Researcher: The target is a bacterial isochorismatase-like domain-containing protein: MKPRINAKRAAVLVLDVQNDLVQITPRIKENRILENIAAVIAAARRRRVPVIHITASVRGDFLDIPRDNPLWDGLRKSRQLIFGTRGAAIHRKVRPLKNELVLNKTCVDPFLTTNLGQALQNHDVNAVILTGLWTNWVVEATARHASDMGYRVFIARECVASNTAENHEFAINHILPTICYVVGVKDVLSALR

The starting binder is a nanobody: QVQLVESVGGLVQPGDSLRLSCAASGPTVKIAFMAWFRQVPGKEREFVSHISDDGSTYYADSVEGRFTISRDSAKRTVYLQMNTLAPEDTAAYYCAALTEEEQARLPFLQYDSWGQGTLVTVSS

Predicted structure:
Amino acid sequence: MKPRINAKRAAVLVLDVQNDLVQITPRIKENRILENIAAVIAAARRRRVPVIHITASVRGDFLDIPRDNPLWDGLRKSRQLIFGTRGAAIHRKVRPLKNELVLNKTCVDPFLTTNLGQALQNHDVNAVILTGLWTNWVVEATARHASDMGYRVFIARECVASNTAENHEFAINHILPTICYVVGVKDVLSALR
Amino acid sequence: QVQLVESVGGLVQPGDSLRLSCAASGPTVKIAFMAWFRQVPGKEREFVSHISDDGSTYYADSVEGRFTISRDSAKRTVYLQMNTLAPEDTAAYYCAALTEEEQARLPFLQYDSWGQGTLVTVSS
Repeated sequence: MKPRINAKRAAVLVLDVQNDLVQITPRIKENRILENIAAVIAAARRRRVPVIHITASVRGDFLDIPRDNPLWDGLRKSRQLIFGTRGAAIHRKVRPLKNELVLNKTCVDPFLTTNLGQALQNHDVNAVILTGLWTNWVVEATARHASDMGYRVFIARECVASNTAENHEFAINHILPTICYVVGVKDVLSALR
Repeated sequence: QVQLVESVGGLVQPGDSLRLSCAASGPTVKIAFMAWFRQVPGKEREFVSHISDDGSTYYADSVEGRFTISRDSAKRTVYLQMNTLAPEDTAAYYCAALTEEEQARLPFLQYDSWGQGTLVTVSS
């Protein structure tokens, strides 16, 4: 029996769907990831469920990220996700509306360097629907943090992807089902009708 | 380490086409991405295009529609077909590669192998 999503207490999180990450996500077009996310966003808008967009972007001088860290040293070398660049911009297929929050973080977990927690409280949210890139990074980090805070966490399987199929499959099949509800995009759309 | 060797570039006129190639040699590791970058002296190296091992391609806005990237997995070679060349395309062009192991470990495109570069000059 699939868990029920109460749309009156839900929010959709659109996590790091940015041009620099989209371009390096294998099979994102074939799996229609962006189209599926866009469909969830449209349904949430119709049902007046909050849609909160999360971006990861950093300063061009990198003063806002750690040193001597494999992840952030890699970002320095690639120069991806530089604040204000087209690469750091949210992809046009999931473009926010003016009345939708866009919260920028300088880490993986959006609860740590944004006011996401307060935004969820202000909207009387107790359930989050996670979408975005990548499954074993921001999606998993958000799921772990939100689950620990007592949120009901739902992940639309067709709305998440990762840098490799192996990383995605491990997270979606072995980690995330233990701490949240991994559901189909059709289940989310039905709940948001 | 994977070693990358670009083809010889050239001097061409505006509107001409040129095809660059880059062959990878060395260990028989799987290459997840192969890419082209370019650099004008005195400026930062800029991304041109990349292609993944599943054939997905991406282009910088400045070259999309004019340049085409492709690869031959059997030959471990990437190609850049450059059409409708203009003087602003004058640069040293660099081939880059990222192994599957490195891509899986780190989430960003930190190309860990680079070619020596080859000069393309489009006369004005």

How does it sit?

Modeller: Numbering each chain sequentially, CDR3 makes most of the contacts. Its Pro107 and Phe108 lie against a hydrophobic patch that includes target Leu71, Leu75, Trp134 and Trp137, while CDR1 and CDR2 reach target Ile24 and Gln23. All structures and binding effects here are computed estimates that only experiments could confirm.

Researcher: What about p.Tyr58Gln, p.Phe108His and p.Leu109Gln in the nanobody?

Modeller: Tyr58 grazes target Gln23, Phe108 nestles among target leucines, and Leu109 meets target Ile24 and Gln80. The mutant is predicted to bind more weakly. No reliable pose emerges, so lost hydrophobic packing is only a plausible cause.

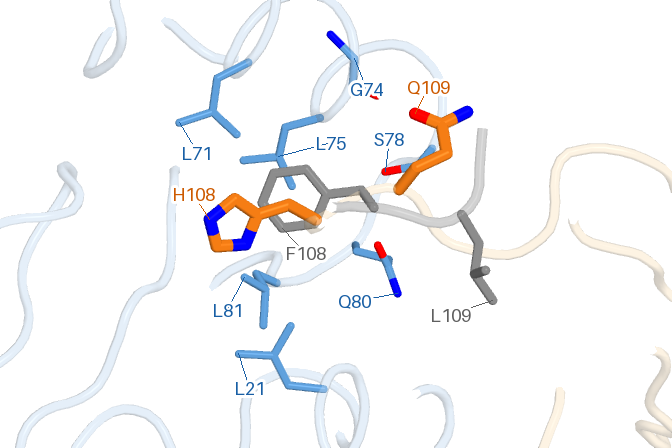
The swaps p.Phe108His and p.Leu109Gln, old side chains gray and new orange, with target residues including Leu71, Leu75 and Gln80 in blue. Here and below, any dashes link polar atoms that lie close in one sampled model; the text counts only contacts that most of the models share.

Researcher: And p.Phe33Thr?

Modeller: Phe33 in CDR1 rests on target Ile24. The swap is predicted to be harmless but brings no gain, so Phe33 stays. Threonine makes no lasting contact and the pose shifts, perhaps compensating.

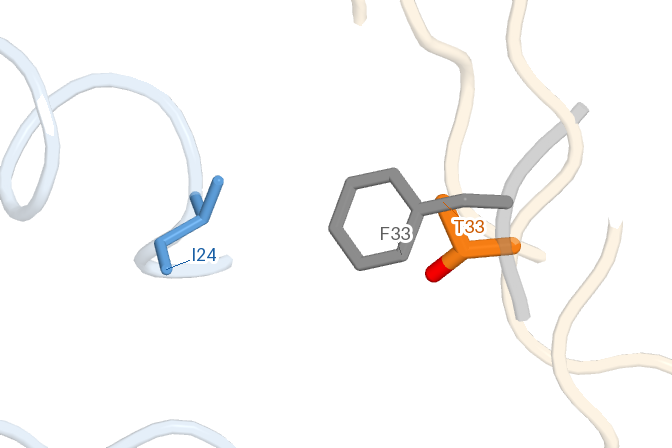
The swap p.Phe33Thr with target Ile24.

Researcher: What do p.Asp54Glu and p.Ser56Asn do?

Modeller: Both original CDR2 residues brush target Arg27. The modelled interface improves, and both swaps are kept. In a shifted pose, Glu54 meets target Pro26 and hydrogen-bonds to target Arg27's backbone, while binder Tyr59's backbone bonds to target Arg86. Asn56 has no stable contact, so glutamate's longer reach may matter more, though it isn't isolated.

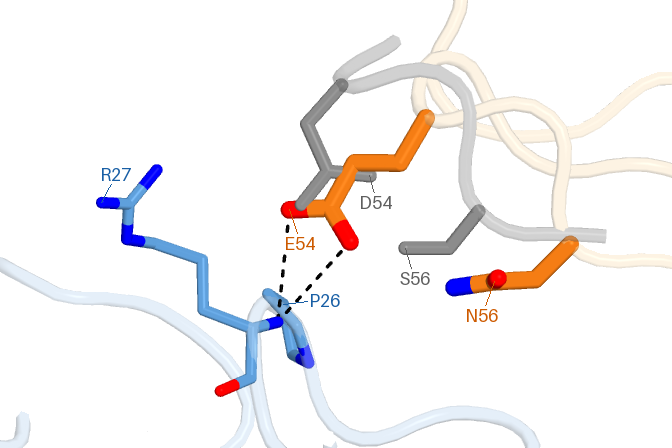
The swaps p.Asp54Glu and p.Ser56Asn with target Pro26 and Arg27.

Researcher: Building on that, p.Tyr59Asp and p.Ala104Pro?

Modeller: The backbones of Tyr59 and Ala104 hydrogen-bond to target Arg86 and Asn167, respectively. This pair is expected to hurt. There is no dependable pose to inspect. Proline lacks an amide hydrogen and could distort CDR3, but either swap may be responsible.

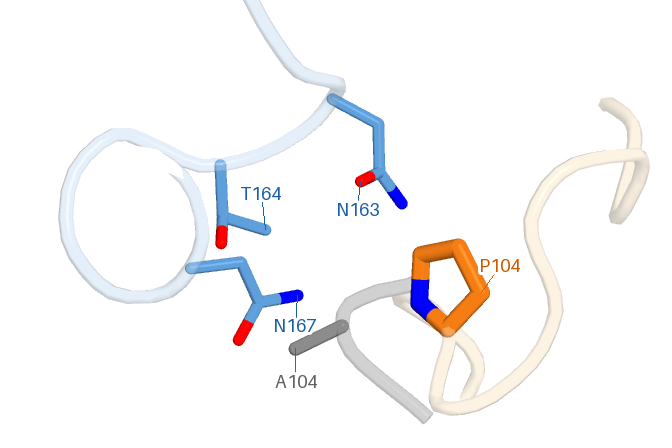
The swap p.Ala104Pro with target Asn163, Thr164 and Asn167.

Researcher: How about p.Phe33Tyr?

Modeller: This adds a hydroxyl to the ring touching target Ile24. Predicted affinity is essentially unchanged, and the swap is not kept. Tyrosine preserves that packing, which may explain the tie, although binder Glu54 and Tyr59 lose their recently gained contacts.

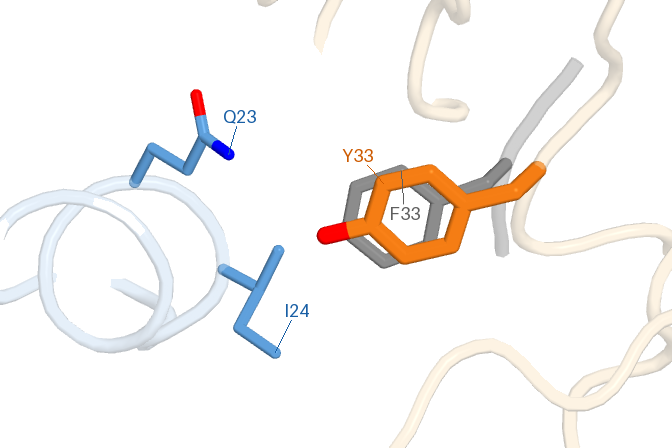
The swap p.Phe33Tyr with target Gln23 and Ile24.

Researcher: And p.Gln103Phe in CDR3?

Modeller: Gln103 holds target Asn163 through a backbone hydrogen bond. The mutant is predicted to bind much more tightly and becomes the best design so far. Phenylalanine keeps the bond and lays its ring against target Ile24, Trp134 and Asn163. Binder Pro107 also reaches that asparagine. Burying this largely nonpolar surface probably outweighs a lost salt bridge between binder Glu44 and target Arg79.

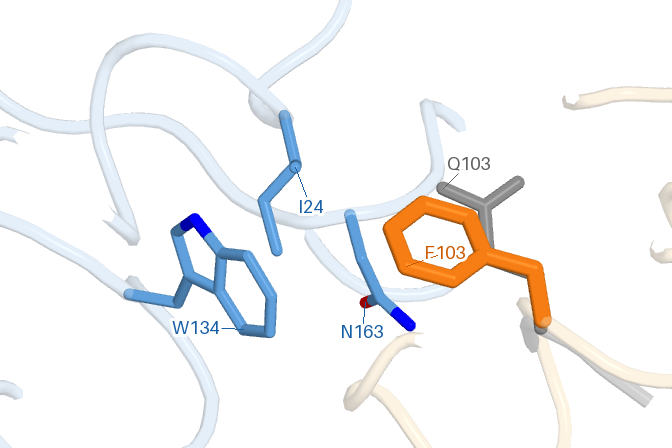
The swap p.Gln103Phe with target Ile24, Trp134 and Asn163.

Researcher: What happens with p.Phe33Ile?

Modeller: Phe33 still leans on target Ile24. Predicted affinity decreases. Isoleucine touches the same residue, and threonine was tolerated earlier, so the contacts don't explain the loss.

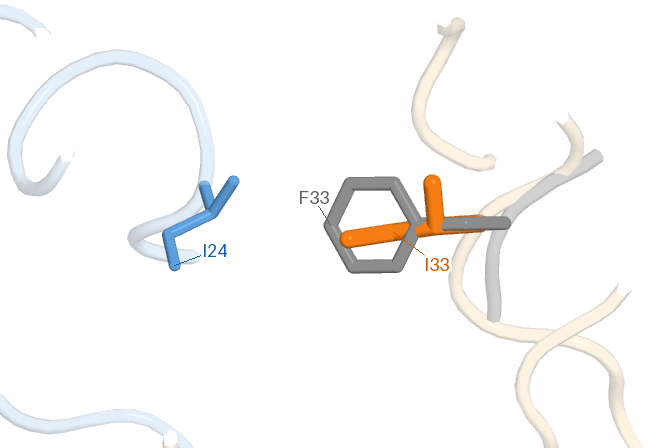
The swap p.Phe33Ile with target Ile24.

Researcher: And p.Tyr58Lys, p.Leu106Arg and p.Gln110Asp together?

Modeller: Tyr58 lies against target Gln23, Leu106 against target Pro70, and Gln110 against target Gly74 and Lys77. The combination is predicted to be helpful, and all three carry forward. Lys58 forms a salt bridge with target Asp20, and Asp110 another with target Lys77. Arg106 finds no steady partner, while binder Thr57 gains a backbone bond to target Gln23. Complementary charges are the likely benefit, though no swap can be credited alone.

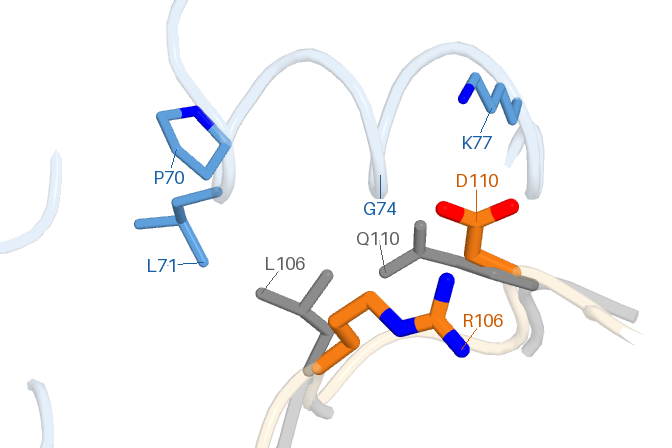
The swaps p.Gln110Asp and p.Leu106Arg with target Pro70, Gly74 and Lys77.

Researcher: What about p.Phe33Leu with p.Phe108Val?

Modeller: Phe33 covers target Ile24, and Phe108 spans target Leu71, Gly74, Leu75 and Leu81. The modelled interface deteriorates sharply. Leu33 only skims its partner, Val108 loses target Leu71 and Leu81, and binder Thr57 loses its bond. The smaller side chains probably leave gaps.

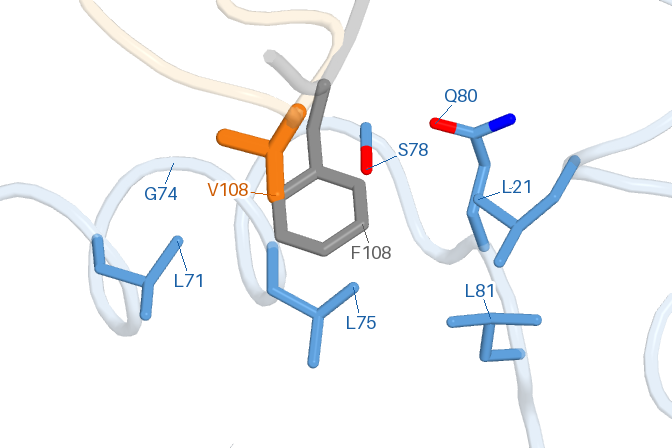
The swap p.Phe108Val with target Leu71, Gly74, Leu75 and Leu81.

Researcher: And p.Pro107Ile?

Modeller: Pro107 sits against target Leu71, Trp134 and Trp137. Predicted affinity increases, making this the best design so far. Isoleucine has the same partners, but nearby, binder Phe103 reaches target Pro26, binder Arg106's backbone bonds to target Asn163, and packing against target Gln80 passes from binder Leu109 to Phe108. Isoleucine may fill the patch better or let the loop settle.

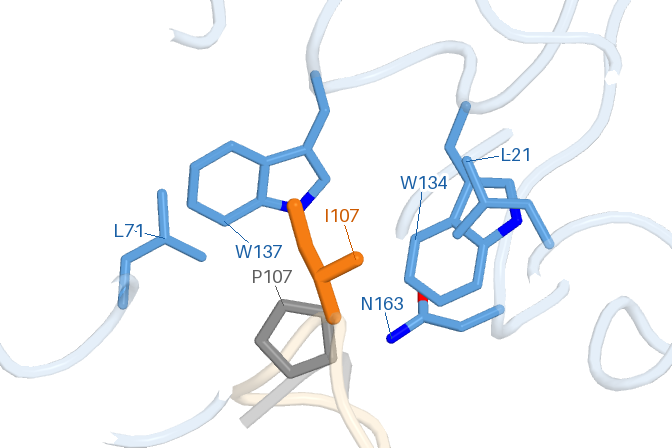
The swap p.Pro107Ile with target Leu71, Trp134 and Trp137.

Researcher: How do p.Leu109Asn and p.Asp110Gln fare?

Modeller: Leu109 touches target Ile24 and bonds through its backbone to target Gln80, while Asp110 pairs with target Lys77. These swaps are predicted to be harmful. Asn109 adds a hydrogen bond to target Gln80 but leaves the isoleucine, and Gln110 cannot form the salt bridge. The new bond apparently doesn't repay those losses.

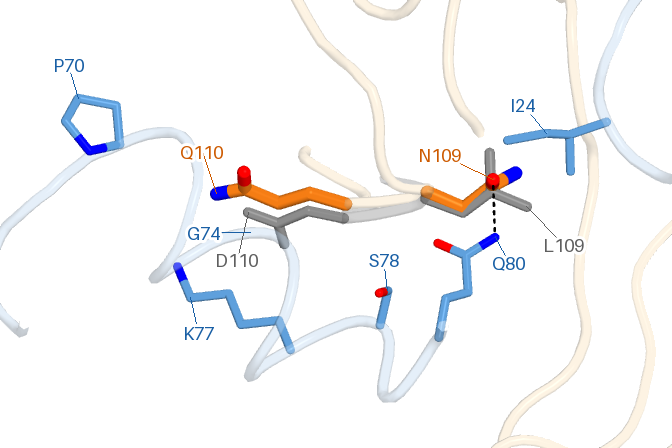
The swaps p.Leu109Asn and p.Asp110Gln with target Ile24, Lys77 and Gln80.

Researcher: What of p.Phe33Trp, p.Lys58Tyr and p.Leu109Ile?

Modeller: Phe33 and Leu109 share target Ile24, and Lys58 pairs with target Asp20. Predicted affinity decreases steeply. Trp33 and Ile109 keep their partners, but Tyr58 trades the salt bridge for contact with target Gln23, which loses hydrogen bonds to binder His50 and Thr57. Lost charge pairing and crowding could both contribute.

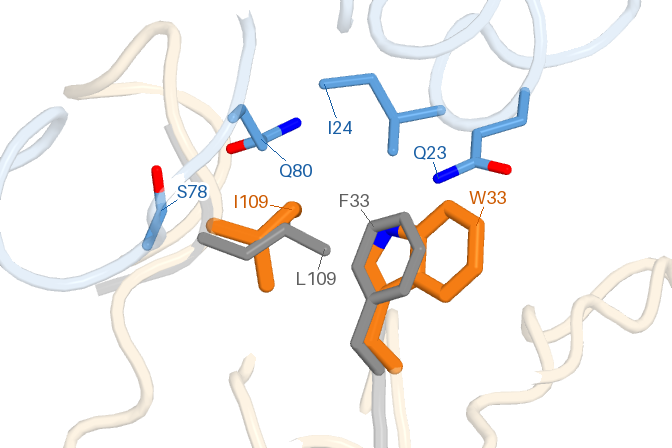
The swaps p.Leu109Ile and p.Phe33Trp with target Gln23, Ile24 and Gln80.

Researcher: And p.Asn56Gln, p.Thr57Gln and p.Phe108Lys?

Modeller: Asn56 grazes target Gln23 and Lys29, Thr57's backbone bonds to that glutamine, and Phe108 occupies the target's leucine patch. The mutant is predicted to bind far more weakly. Contacts at 56 and 57 change little, whereas Lys108 abandons the leucines, touching target Gly74 and Ser78. A charge facing that oily surface is the likeliest cause.

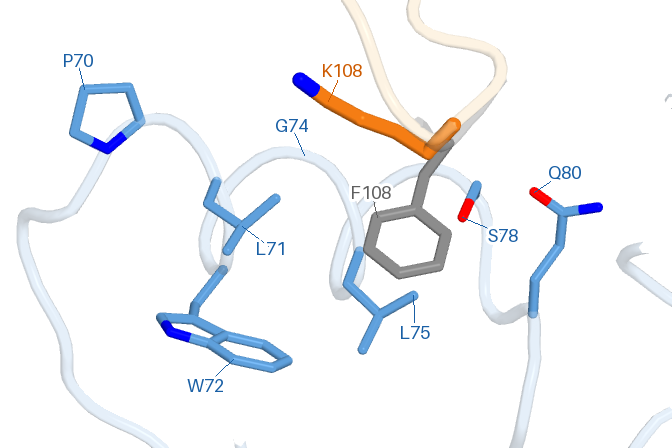
The swap p.Phe108Lys with target Leu71, Gly74, Leu75 and Ser78.

Researcher: What about p.Thr57Gln, p.Phe103Thr and p.Leu109Trp?

Modeller: Thr57 and Leu109 make backbone bonds to target Gln23 and Gln80, and Phe103 covers target Ile24, Pro26, Trp134 and Asn163. This set is expected to hurt badly. Both bonds disappear, though Trp109 still meets target Ile24, and Thr103 retains only its backbone bond. Losing the ring's packing probably accounts for part of the drop.

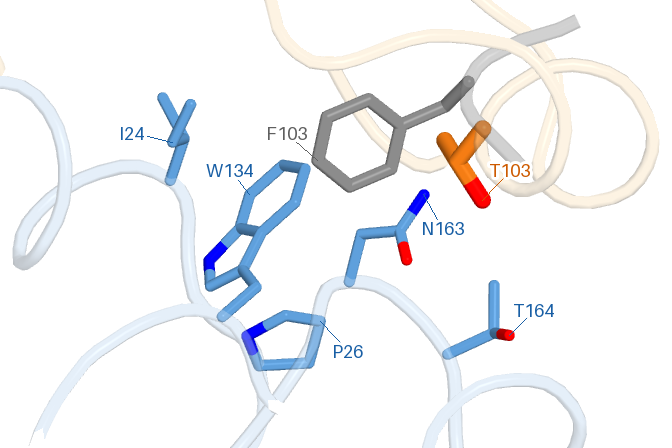
The swap p.Phe103Thr with target Ile24, Pro26, Trp134 and Asn163.

Researcher: And p.Asn56Val, p.Phe103Tyr and p.Phe108Lys?

Modeller: Asn56 lightly touches the target, while the phenylalanines cover its Trp134 and leucine patches. The modelled interface deteriorates greatly, leaving no trustworthy pose. Lysine at 108 is again suspect, but the tyrosine and valine can't be judged separately.

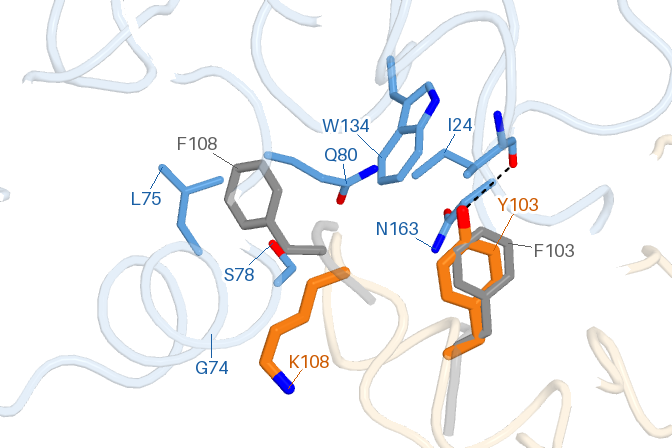
The swaps p.Phe108Lys and p.Phe103Tyr with target Ile24, Leu75 and Trp134.

Researcher: What does p.Phe33Arg do?

Modeller: It replaces the ring on target Ile24 with a charged chain. The swap is predicted to be harmful. Arginine keeps that contact and hydrogen-bonds to target Gln23, but binder His50 loses its own bond there, suggesting that they compete.

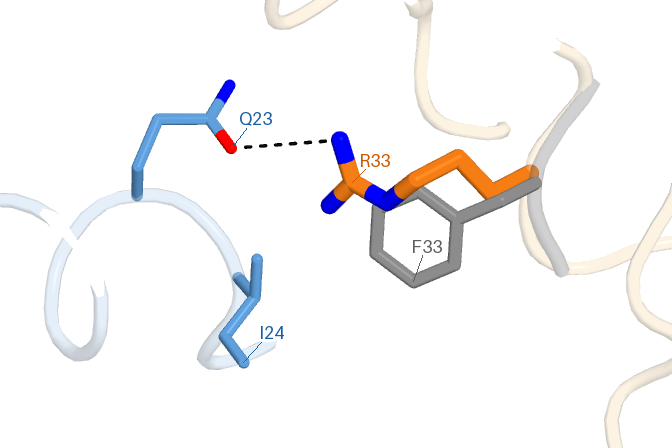
The swap p.Phe33Arg with target Gln23 and Ile24.

Researcher: And p.Thr57Leu?

Modeller: Thr57 bonds to target Gln23 through its backbone. The swap is expected to make little difference, and threonine stays. Leucine makes the same bond, so the side chain probably contributes little.

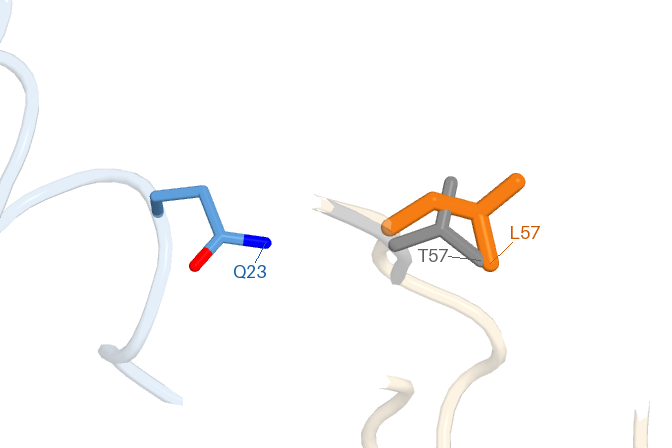
The swap p.Thr57Leu with target Gln23.

Researcher: How about p.Leu109Glu?

Modeller: Leu109 rests on target Ile24, with its backbone bonded to target Gln80. Predicted affinity decreases. Glutamate keeps both contacts, though binder Phe103 loses target Pro26. Partly burying a carboxylate against isoleucine is probably costly.

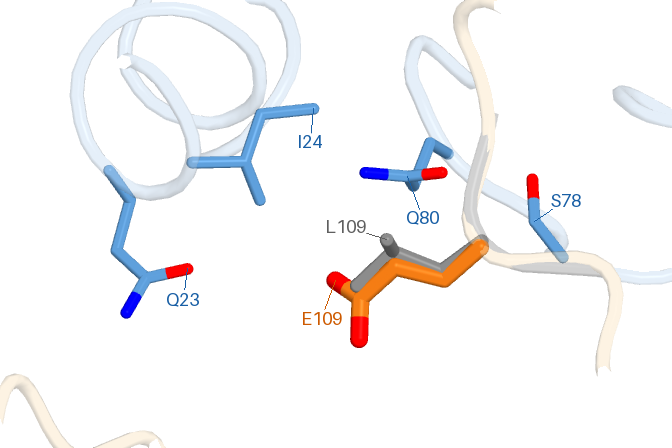
The swap p.Leu109Glu with target Ile24 and Gln80.

Researcher: Which design is best overall?

Modeller: The one combining p.Asp54Glu, p.Ser56Asn, p.Tyr58Lys, p.Gln103Phe, p.Leu106Arg, p.Pro107Ile and p.Gln110Asp: QVQLVESVGGLVQPGDSLRLSCAASGPTVKIAFMAWFRQVPGKEREFVSHISDEGNTKYADSVEGRFTISRDSAKRTVYLQMNTLAPEDTAAYYCAALTEEEFARRIFLDYDSWGQGTLVTVSS

Its interface is confidently modelled, and it is predicted to bind far more tightly than the start.

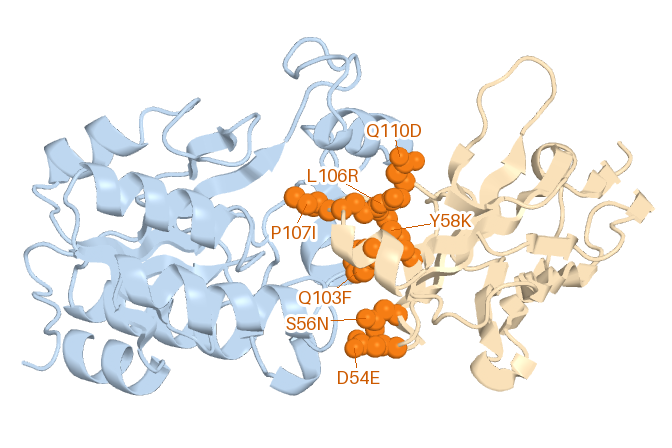
The final complex, target pale blue and binder pale orange, with side chains that differ from the start as orange spheres.

Researcher: So what does this target want from a binder?

Modeller: The predictions favor a hydrophobic core in CDR3. Single swaps support phenylalanine at 103, against target Ile24 and Trp134, and isoleucine at 107, against target Leu71, Trp134 and Trp137. Leucine suits 109, beside target Ile24. Phenylalanine appears to suit 108, on the target's leucines, although it was only replaced alongside other swaps.

Around that core, they favor backbone hydrogen bonds to target Gln23, Gln80, Asn163 and Asn167. Grouped swaps also point to lysine at 58 facing target Asp20, aspartate at 110 facing target Lys77, and glutamate at 54 reaching target Pro26 and Arg27. Binder position 57 tolerates leucine, and nothing tried at 33 beats phenylalanine.

The predictions argue against isoleucine or arginine at 33 and a negative charge at 109. Less directly, they discourage shrinking 103 or 108, making 108 polar or charged, putting proline at 104, and giving up the two salt bridges.